# Pairing a minibinder with a strand edge of MutT

An exposed β-strand poses a mixed chemical problem. Its backbone needs hydrogen-bond partners in the proper register, while the hydrophobic and charged side chains around it need different kinds of neighbour. Here the strand belonged to the target, DNA mismatch repair protein MutT, and its partner was a 69-residue minibinder. All structures and outcomes were computed, and none was measured at the bench.

Target sequence: MKLATLCYVRKDKKTLMLHRVKKPDDVHEGKWNGLGGKFEPGESPEDCVIREVREESGLKIRRPKLKGVLTFPDFAKREDWYVFVFTASDFTGRLLDSPEGNLAWIPDRDLLKLNLWGGDKVFLPLLDRPGCFSGKFRYRGGRLLTYSVENYR

Starting binder sequence: QDYDDDDKASVSAELLPNGVRVEARLPSGETLPFFIDGDDVIAENVTPEQRRFLKRVAELVRAAFANNQ

Modelled complex:
Amino acid sequence: MKLATLCYVRKDKKTLMLHRVKKPDDVHEGKWNGLGGKFEPGESPEDCVIREVREESGLKIRRPKLKGVLTFPDFAKREDWYVFVFTASDFTGRLLDSPEGNLAWIPDRDLLKLNLWGGDKVFLPLLDRPGCFSGKFRYRGGRLLTYSVENYR
Amino acid sequence: QDYDDDDKASVSAELLPNGVRVEARLPSGETLPFFIDGDDVIAENVTPEQRRFLKRVAELVRAAFANNQ
Repeated sequence: MKLATLCYVRKDKKTLMLHRVKKPDDVHEGKWNGLGGKFEPGESPEDCVIREVREESGLKIRRPKLKGVLTFPDFAKREDWYVFVFTASDFTGRLLDSPEGNLAWIPDRDLLKLNLWGGDKVFLPLLDRPGCFSGKFRYRGGRLLTYSVENYR
Repeated sequence: QDYDDDDKASVSAELLPNGVRVEARLPSGETLPFFIDGDDVIAENVTPEQRRFLKRVAELVRAAFANNQ
């Protein structure tokens, strides 16, 4: 079982996205993702998301906003993944190169045009709504098989 | 009843060989099961307003299951 965070850093109607292109054998190869990674021992979701955004982008976010949770059963290596999803619009610092790919500020109106995981097309629009969501997305071989989404206010 | 805001419904969907089985649950607790077969939305005992809502949900579901995504 893996625990992770995922963050969408936003400014001026744009979202910071990572194009996964620098690692061979990456299950995310060619996809665009938010910033994130696995928990370290003892971290809260907020501790993890702040650390991961800084490591991947150089940005120091403040007061990240929890938007939801994602469950990916039997993902990649037959591991279940549980992901806390955040947005952040208060940050300092400047972008650094990422070893995982290319960072870009994407206009919010263009996010759904990116090469995304199919489930991301379901939850990304919810980032702008009040409340929290809970999504479960089952993939096999990069292909979405089932999903469910619950909305909480 | 908020049929105009399909991101407030809880949705579950399953890809099958012949289409997609879907269930939309409104904040009211009302549940609307339906099936997507290509461009068709197949649902029993739905009003015209419900059918318009299910067609909007179906577009989101189709995008999630698109082969090149």

At the start, binder V11, A13 and L15 paired backbone to backbone with target V149, Y147 and L145. The binder's helix laid F65 against target L144, L145 and Y147, and binder D7 and R25 formed salt bridges with target R129 and E150, respectively. Each variant was made from, and compared with, the best design up to that point, called the working design.

## The paired strand and the helix beside it

Once D6P and S10N were made, the predicted interaction with the target was strengthened. Binder S10 had hydrogen-bonded to target E150; N10 kept that bond and added bonds to target N151, including its backbone. Position 6 had no steady contact in either form, and binder D7 lost its contacts with target R129 and N151. The longer reach of asparagine may have helped, though its effect could not be separated from the proline's. Both mutations entered the working design.

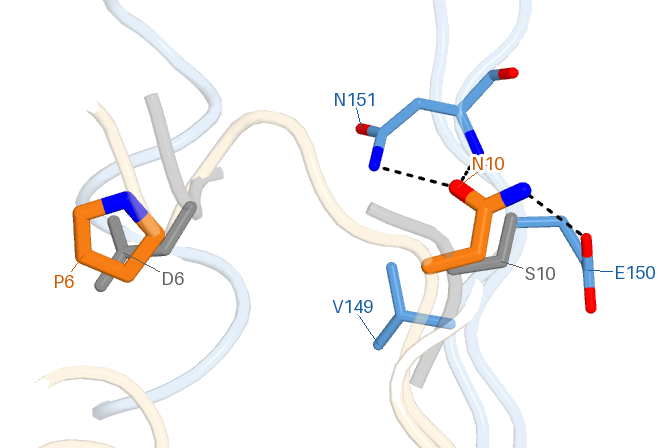
S10N and D6P with target V149, E150 and N151, showing old side chains in gray, new ones in orange and target residues in blue. Dashes in these pictures mark polar contacts in a single prediction; a bond that most other predictions lack is treated as absent in the text.

The V61L variant, set against the working design, was predicted to be a far weaker binder. In the binder's helix, V61 had only grazed target Y147, whereas leucine packed against it. The added contact brought no benefit, perhaps because the larger side chain crowded a ring that already had several binder neighbours. V61 was retained.

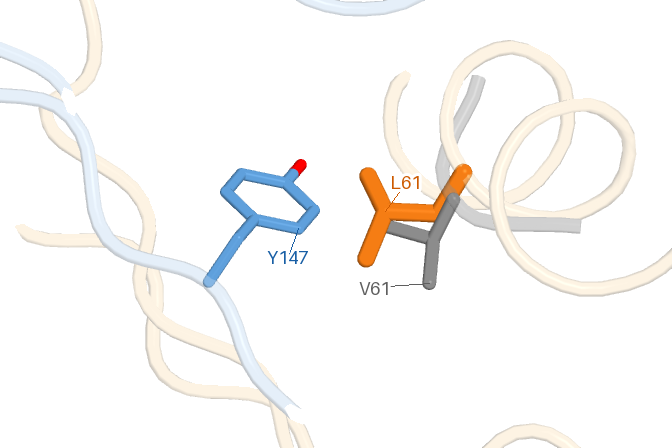
V61L beside target Y147.

V11L and A64V in the binder, compared with the working design, produced looser predicted binding. On the strand, L11 kept the backbone bond to target V149 but lost valine's packing on Y147. On the helix, V64 added target V122 to its Y147 contact, while binder F65 lost target L145. Either enlargement could have disturbed the fit around the tyrosine, and neither was kept.

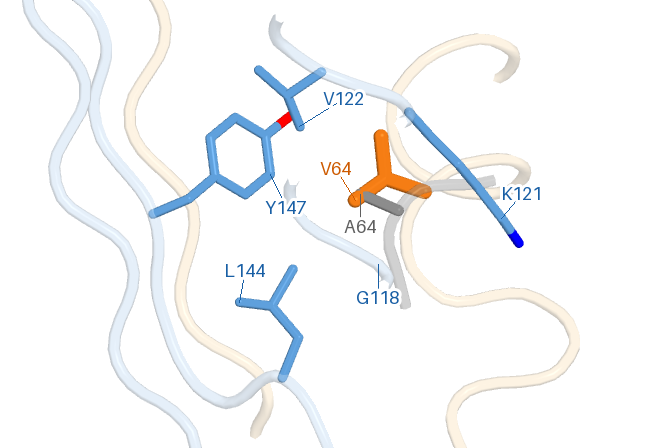
A64V among target G118, K121, V122, L144 and Y147.

With N10E and E14R in the strand, the modelled interaction was preserved at about the level of the working design. E10 still bonded to the backbone of target N151, but gave up the other hydrogen bonds and placed a negative charge near target E150. R14 rested on target T146 as glutamate had. Both positions seemed tolerant, although opposing effects could have cancelled. The working design was unchanged.

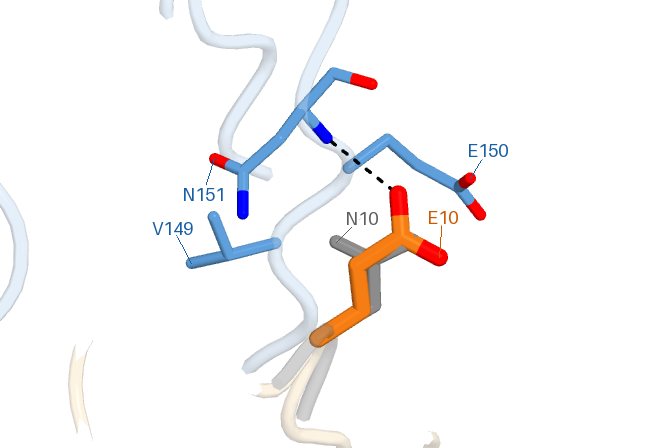
N10E beside target V149, E150 and N151.

## The helix end and the N-terminal loop

The N67A variant was a stronger predicted binder than the working design. Near the end of the binder's helix, N67 had made no steady contact, and alanine only brushed target L116, W117, G118 and K121. Binder D7 regained its salt bridge with target R129, while binder A63 lost its backbone bond to K121. A small, helix-favoring residue may have sat more easily here, but the contacts gave no clear explanation. N67A was carried forward.

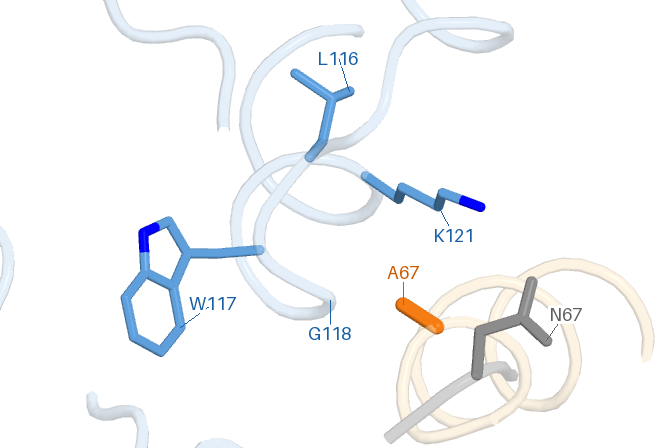
N67A near target L116, W117, G118 and K121.

D5E and F65L together produced much looser computed binding than the working design. In the binder's loop, D5 had formed a salt bridge with target R129, which E5 scarcely reached. On the helix, L65 held target L144 but lost L145 and Y147, suggesting that leucine could not cover the same surface as the ring. Either loss could have mattered, and new packing of binder K8 on R129 did not compensate. The pair was dropped.

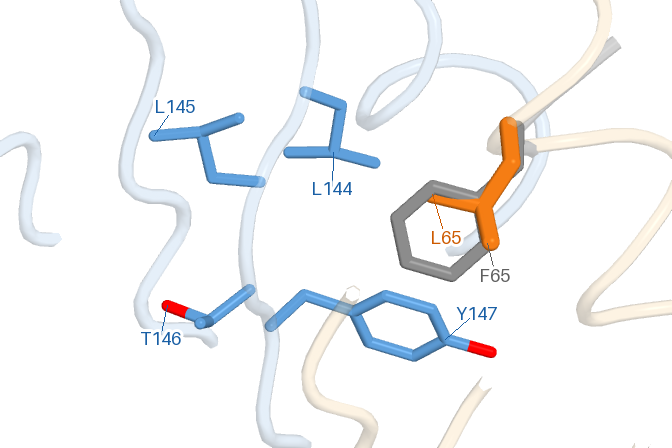
F65L beside target L144, L145, T146 and Y147.

Once D7L and E14K were introduced, the predicted interaction grew stronger. Binder L7 gave up the salt bridge with target R129, kept packing on L126 and R129, and added P125. K14 lay against target T146 just as E14 had. Proline, leucine and the aliphatic stem of arginine offer a largely nonpolar surface, which plausibly suited L7, although the charge reversal at 14 may also have contributed. Both joined the working design.

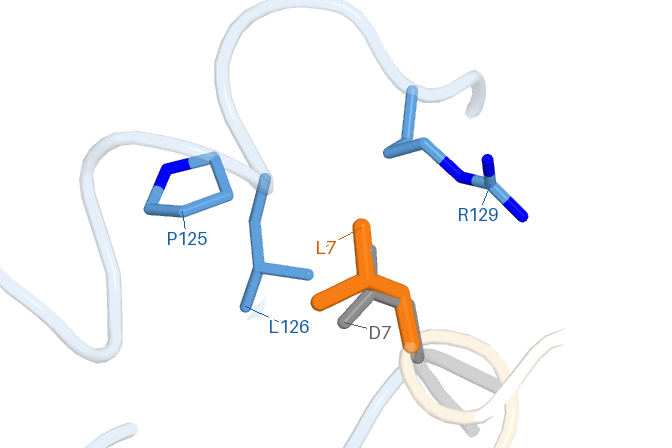
D7L beside target P125, L126 and R129.

The N68F variant, set against the working design, was a weaker binder in the prediction. At the helix end, N68 had packed against target R143 and L144 and hydrogen-bonded to the L144 backbone. Phenylalanine kept only the R143 contact. Its ring cannot replace an amide's hydrogen bond, which probably accounted for the decline, and N68 stayed.

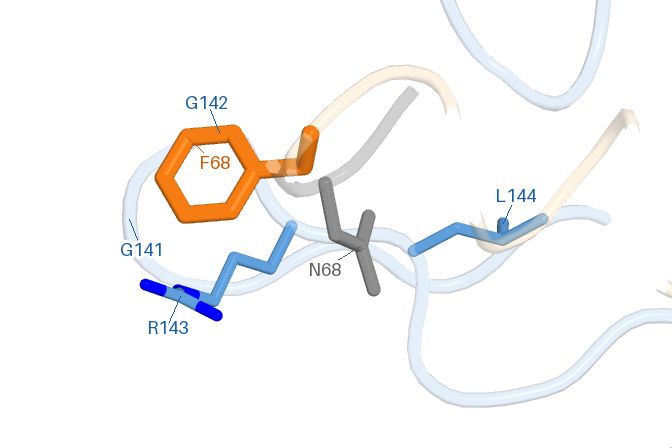
N68F near target G141, G142, R143 and L144.

P27V produced predicted binding roughly equivalent to that of the working design. This binder loop position made no lasting contact with the target as either proline or valine, consistent with the lack of effect. The mutation was not adopted.

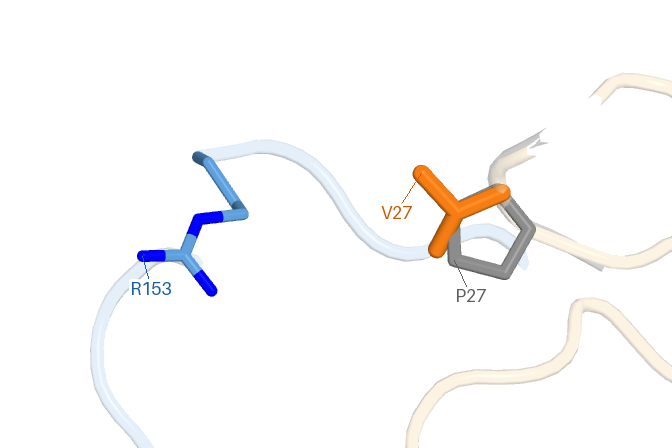
P27V shown with target R153.

Once N68L was made, the modelled interaction was undermined. Leucine lost asparagine's contacts with target R143 and L144, including the backbone bond, and merely skimmed target K31. Elsewhere, binder L15 gained target R143 and binder L7 lost target R129. Since leucine is close to asparagine in size, the missing polar group seemed a likelier cause than bulk. The working design kept N68.

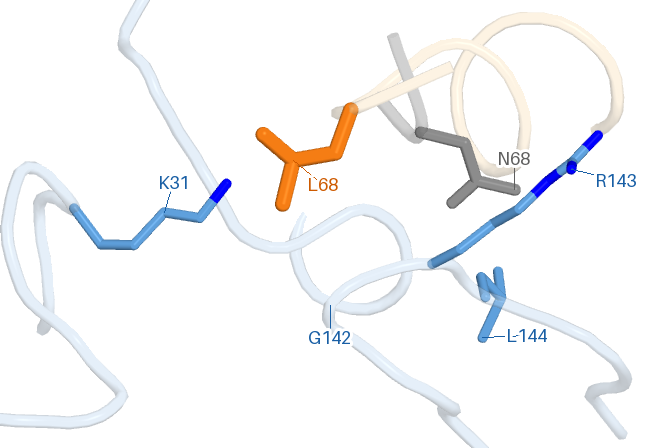
N68L with target K31, G142, R143 and L144.

## Around target Y147

The A13E and K14H variant was predicted to be a far weaker binder than the working design. Binder A13 had paired with and packed against target Y147, and K14 had rested on target T146. The variant could not be placed reliably on the target, so its contacts were unknown. A carboxylate in the space of a methyl group was a plausible cause, but the histidine could not be excluded. Neither was kept.

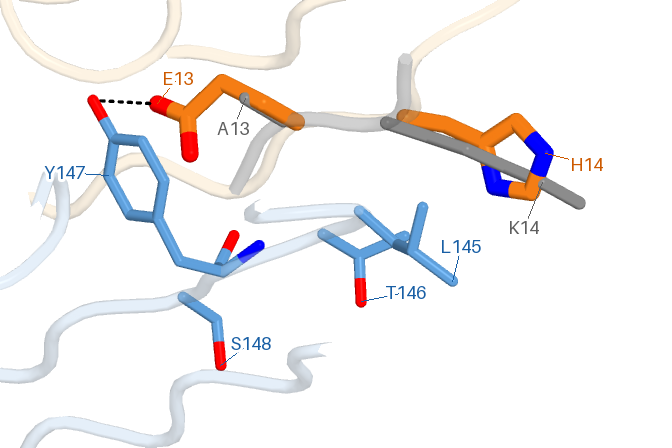
A13E and K14H with target L145, T146, Y147 and S148.

A64Q and F65Q in the binder's helix produced much looser predicted binding. Q64 pressed against target G118, V122 and L144, which alanine had only approached, and binder A67 gained packing on target K121. Q65, however, lost all of phenylalanine's contacts with target L144, L145 and Y147. Polar amides were probably poor partners for this hydrophobic patch, and the pair was set aside.

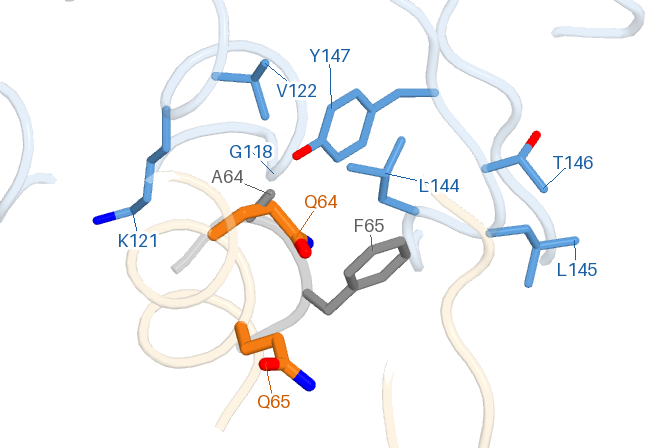
A64Q and F65Q among target G118, V122, L144, L145 and Y147.

With V11L and N68Y in place, the computed interaction was weakened. Binder L11 again lost the packing on target Y147. Y68 lay against target G142 and R143 but no longer bonded to the L144 backbone, while binder L15 gained R143 and binder L7 lost target R129. Both mutations repeated losses seen earlier, so either could have been responsible. Neither was carried forward.

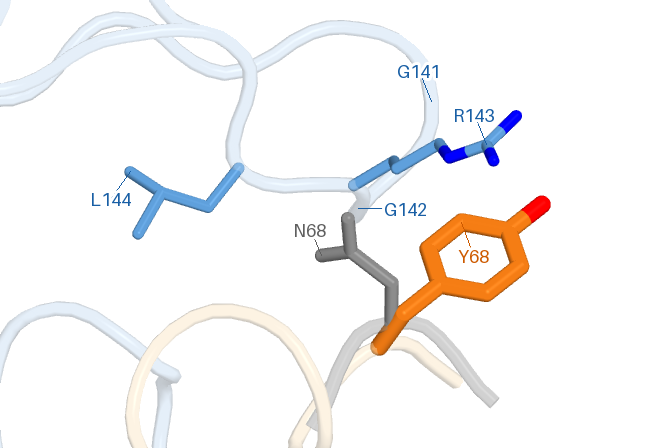
N68Y near target G141, G142, R143 and L144.

The V11Q variant, set against the working design, was a far weaker predicted binder. Valine had supplied both a backbone bond to target V149 and packing on target Y147; with glutamine, no dependable arrangement of the complex emerged. This single mutation suggested that the strand needed a compact, nonpolar side chain here. V11 remained.

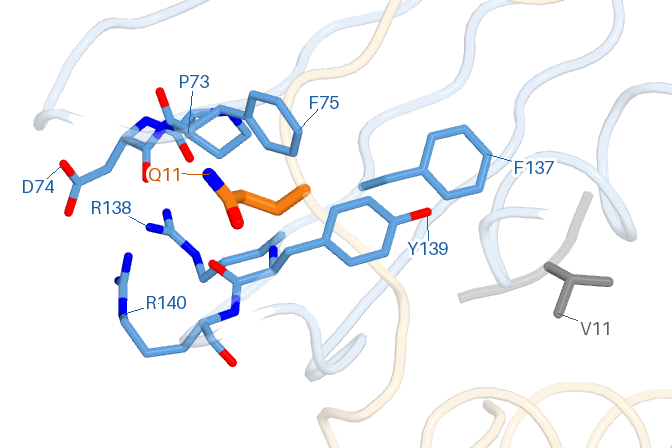
V11Q, with the variant laid onto the earlier design's pose, shown with target P73, D74, F75 and F137 to R140.

## The strand and its flanking contacts

L7S and L15V, compared with the working design, produced much looser modelled binding. In the binder's loop, S7 traded leucine's packing on target P125, L126 and R129 for a hydrogen bond to R129. On the strand, V15 kept both the backbone pairing and the packing with target L145. The contacts pointed to lost nonpolar cover at position 7, though that mutation was not tested alone. Both leucines stayed.

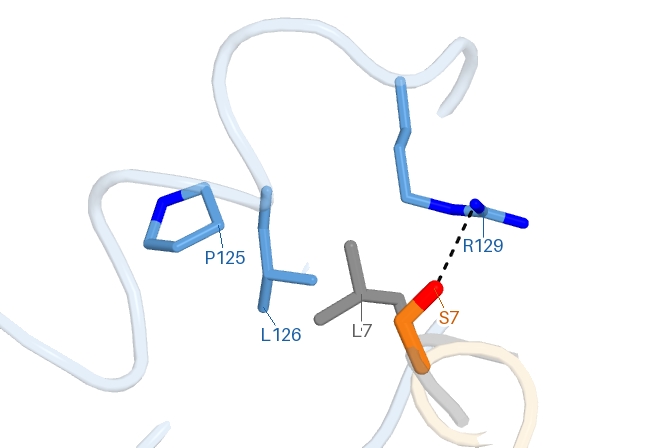
L7S beside target P125, L126 and R129.

Once D5Q and F65M were made, the predicted interaction was severely undermined. The mutations removed the charge that had paired binder D5 with target R129, and the ring that had spanned target L144, L145 and Y147. The variant's placement was too uncertain to show what replaced those contacts, or which loss mattered more. It was discarded.

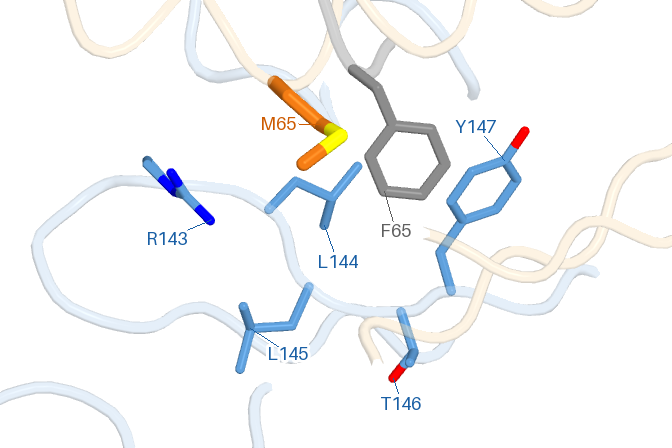
F65M with target R143, L144, L145, T146 and Y147.

The V11I variant was, by prediction, about as strong a binder as the working design. Isoleucine kept both the backbone bond to target V149 and the packing on target Y147. Like valine, and unlike leucine, it branches at the β-carbon, a shape that favors strands and may have preserved the fit against the ring. With no gain, V11 was left in place.

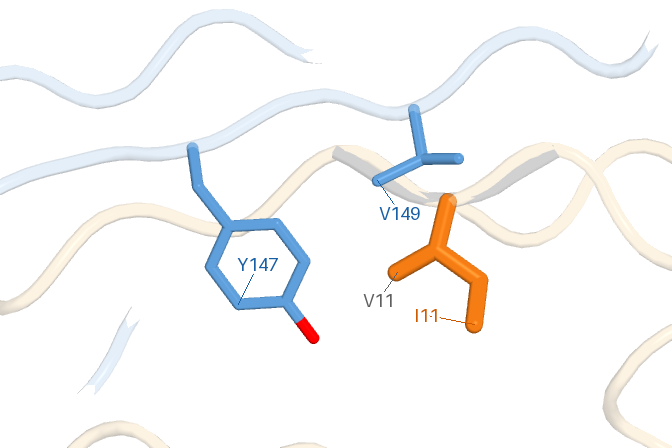
V11I beside target Y147 and V149.

D5Y and V11L in the binder produced looser predicted binding than the working design. Y5 lost the salt bridge with target R129 and found no steady partner. L11 kept its backbone bond to target V149 but lost Y147, as in every variant that carried it. That consistency counted against leucine, although it always came with another mutation. The pair was not kept.

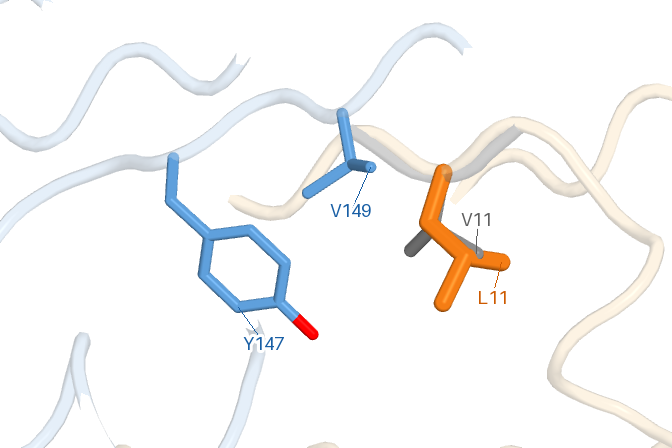
V11L beside target Y147 and V149.

Once R25K and A64L were made, the computed interaction was greatly weakened. On the binder's second strand, K25 lost the salt bridge with target E150 despite keeping a positive charge. On the helix, L64 packed against target V122, F137 and Y147, where alanine had made only light contact with the target. Binder V11 gained packing on target V149 and binder S12 lost target S148, hinting at a shifted strand. Crowding, the missing salt bridge or both may have been responsible, and the working design stood.

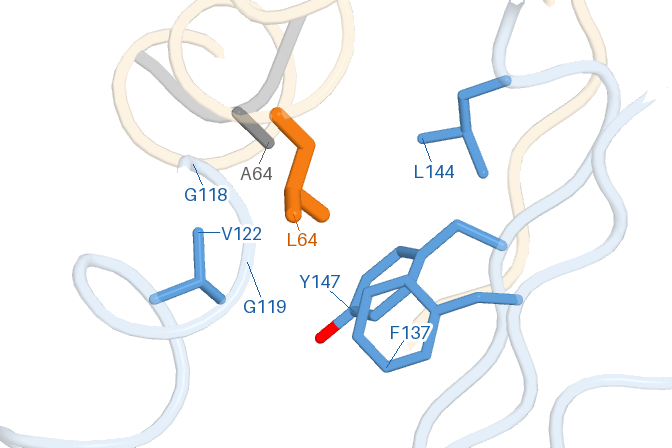
A64L among target G118, V122, F137, L144 and Y147.

## The whole interface

The best design of the series carried D6P, D7L, S10N, E14K and N67A. Its predicted binding was far better than that of the starting design, and its interface was modelled with confidence.

Final binder sequence: QDYDDPLKANVSAKLLPNGVRVEARLPSGETLPFFIDGDDVIAENVTPEQRRFLKRVAELVRAAFAANQ

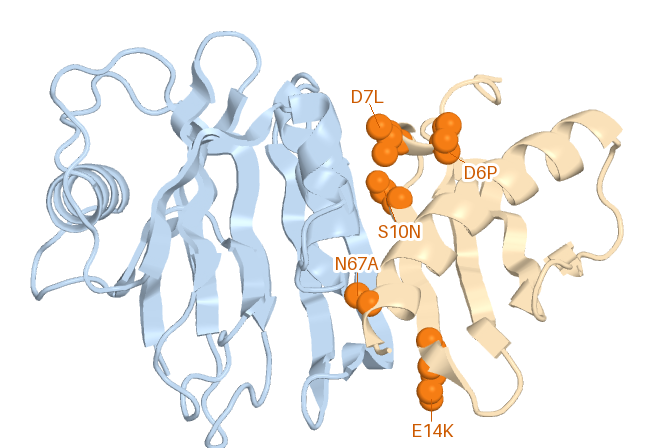
The final complex, with the target in pale blue, the binder in pale orange and side chains that differ from the start as orange spheres.

The predictions favored a binder strand that paired through positions 11, 13 and 15 with target V149, Y147 and L145. Position 11 did best with a β-branched hydrophobic residue, valine or isoleucine; glutamine was strongly disfavored, and every variant with leucine fell behind. Alanine at 13 and leucine at 15 remained the safer choices, though each was changed only in a pair. Position 14 touched target T146 with either charge.

On the binder's helix, the predictions favored phenylalanine at 65 across target L144, L145 and Y147, with small neighbours: valine at 61 and alanine at 64 and 67. Extra bulk at 61 or 64 added contacts yet accompanied weaker predicted binding, although the evidence for 64 and 65 came entirely from paired mutations. Position 68 did best as asparagine, bonded to the backbone of target L144, and worse with leucine or an aromatic ring.

At the flanks, the favored design set binder L7 on target P125, L126 and R129, reached the backbone of target N151 with binder N10, and made salt bridges from binder D5 to target R129 and from binder R25 to target E150. None of these was tested alone. Overall, the predictions argued against crowding target Y147, placing polar side chains on the hydrophobic surface around it, or giving up the hydrogen bond at the end of the binder's helix.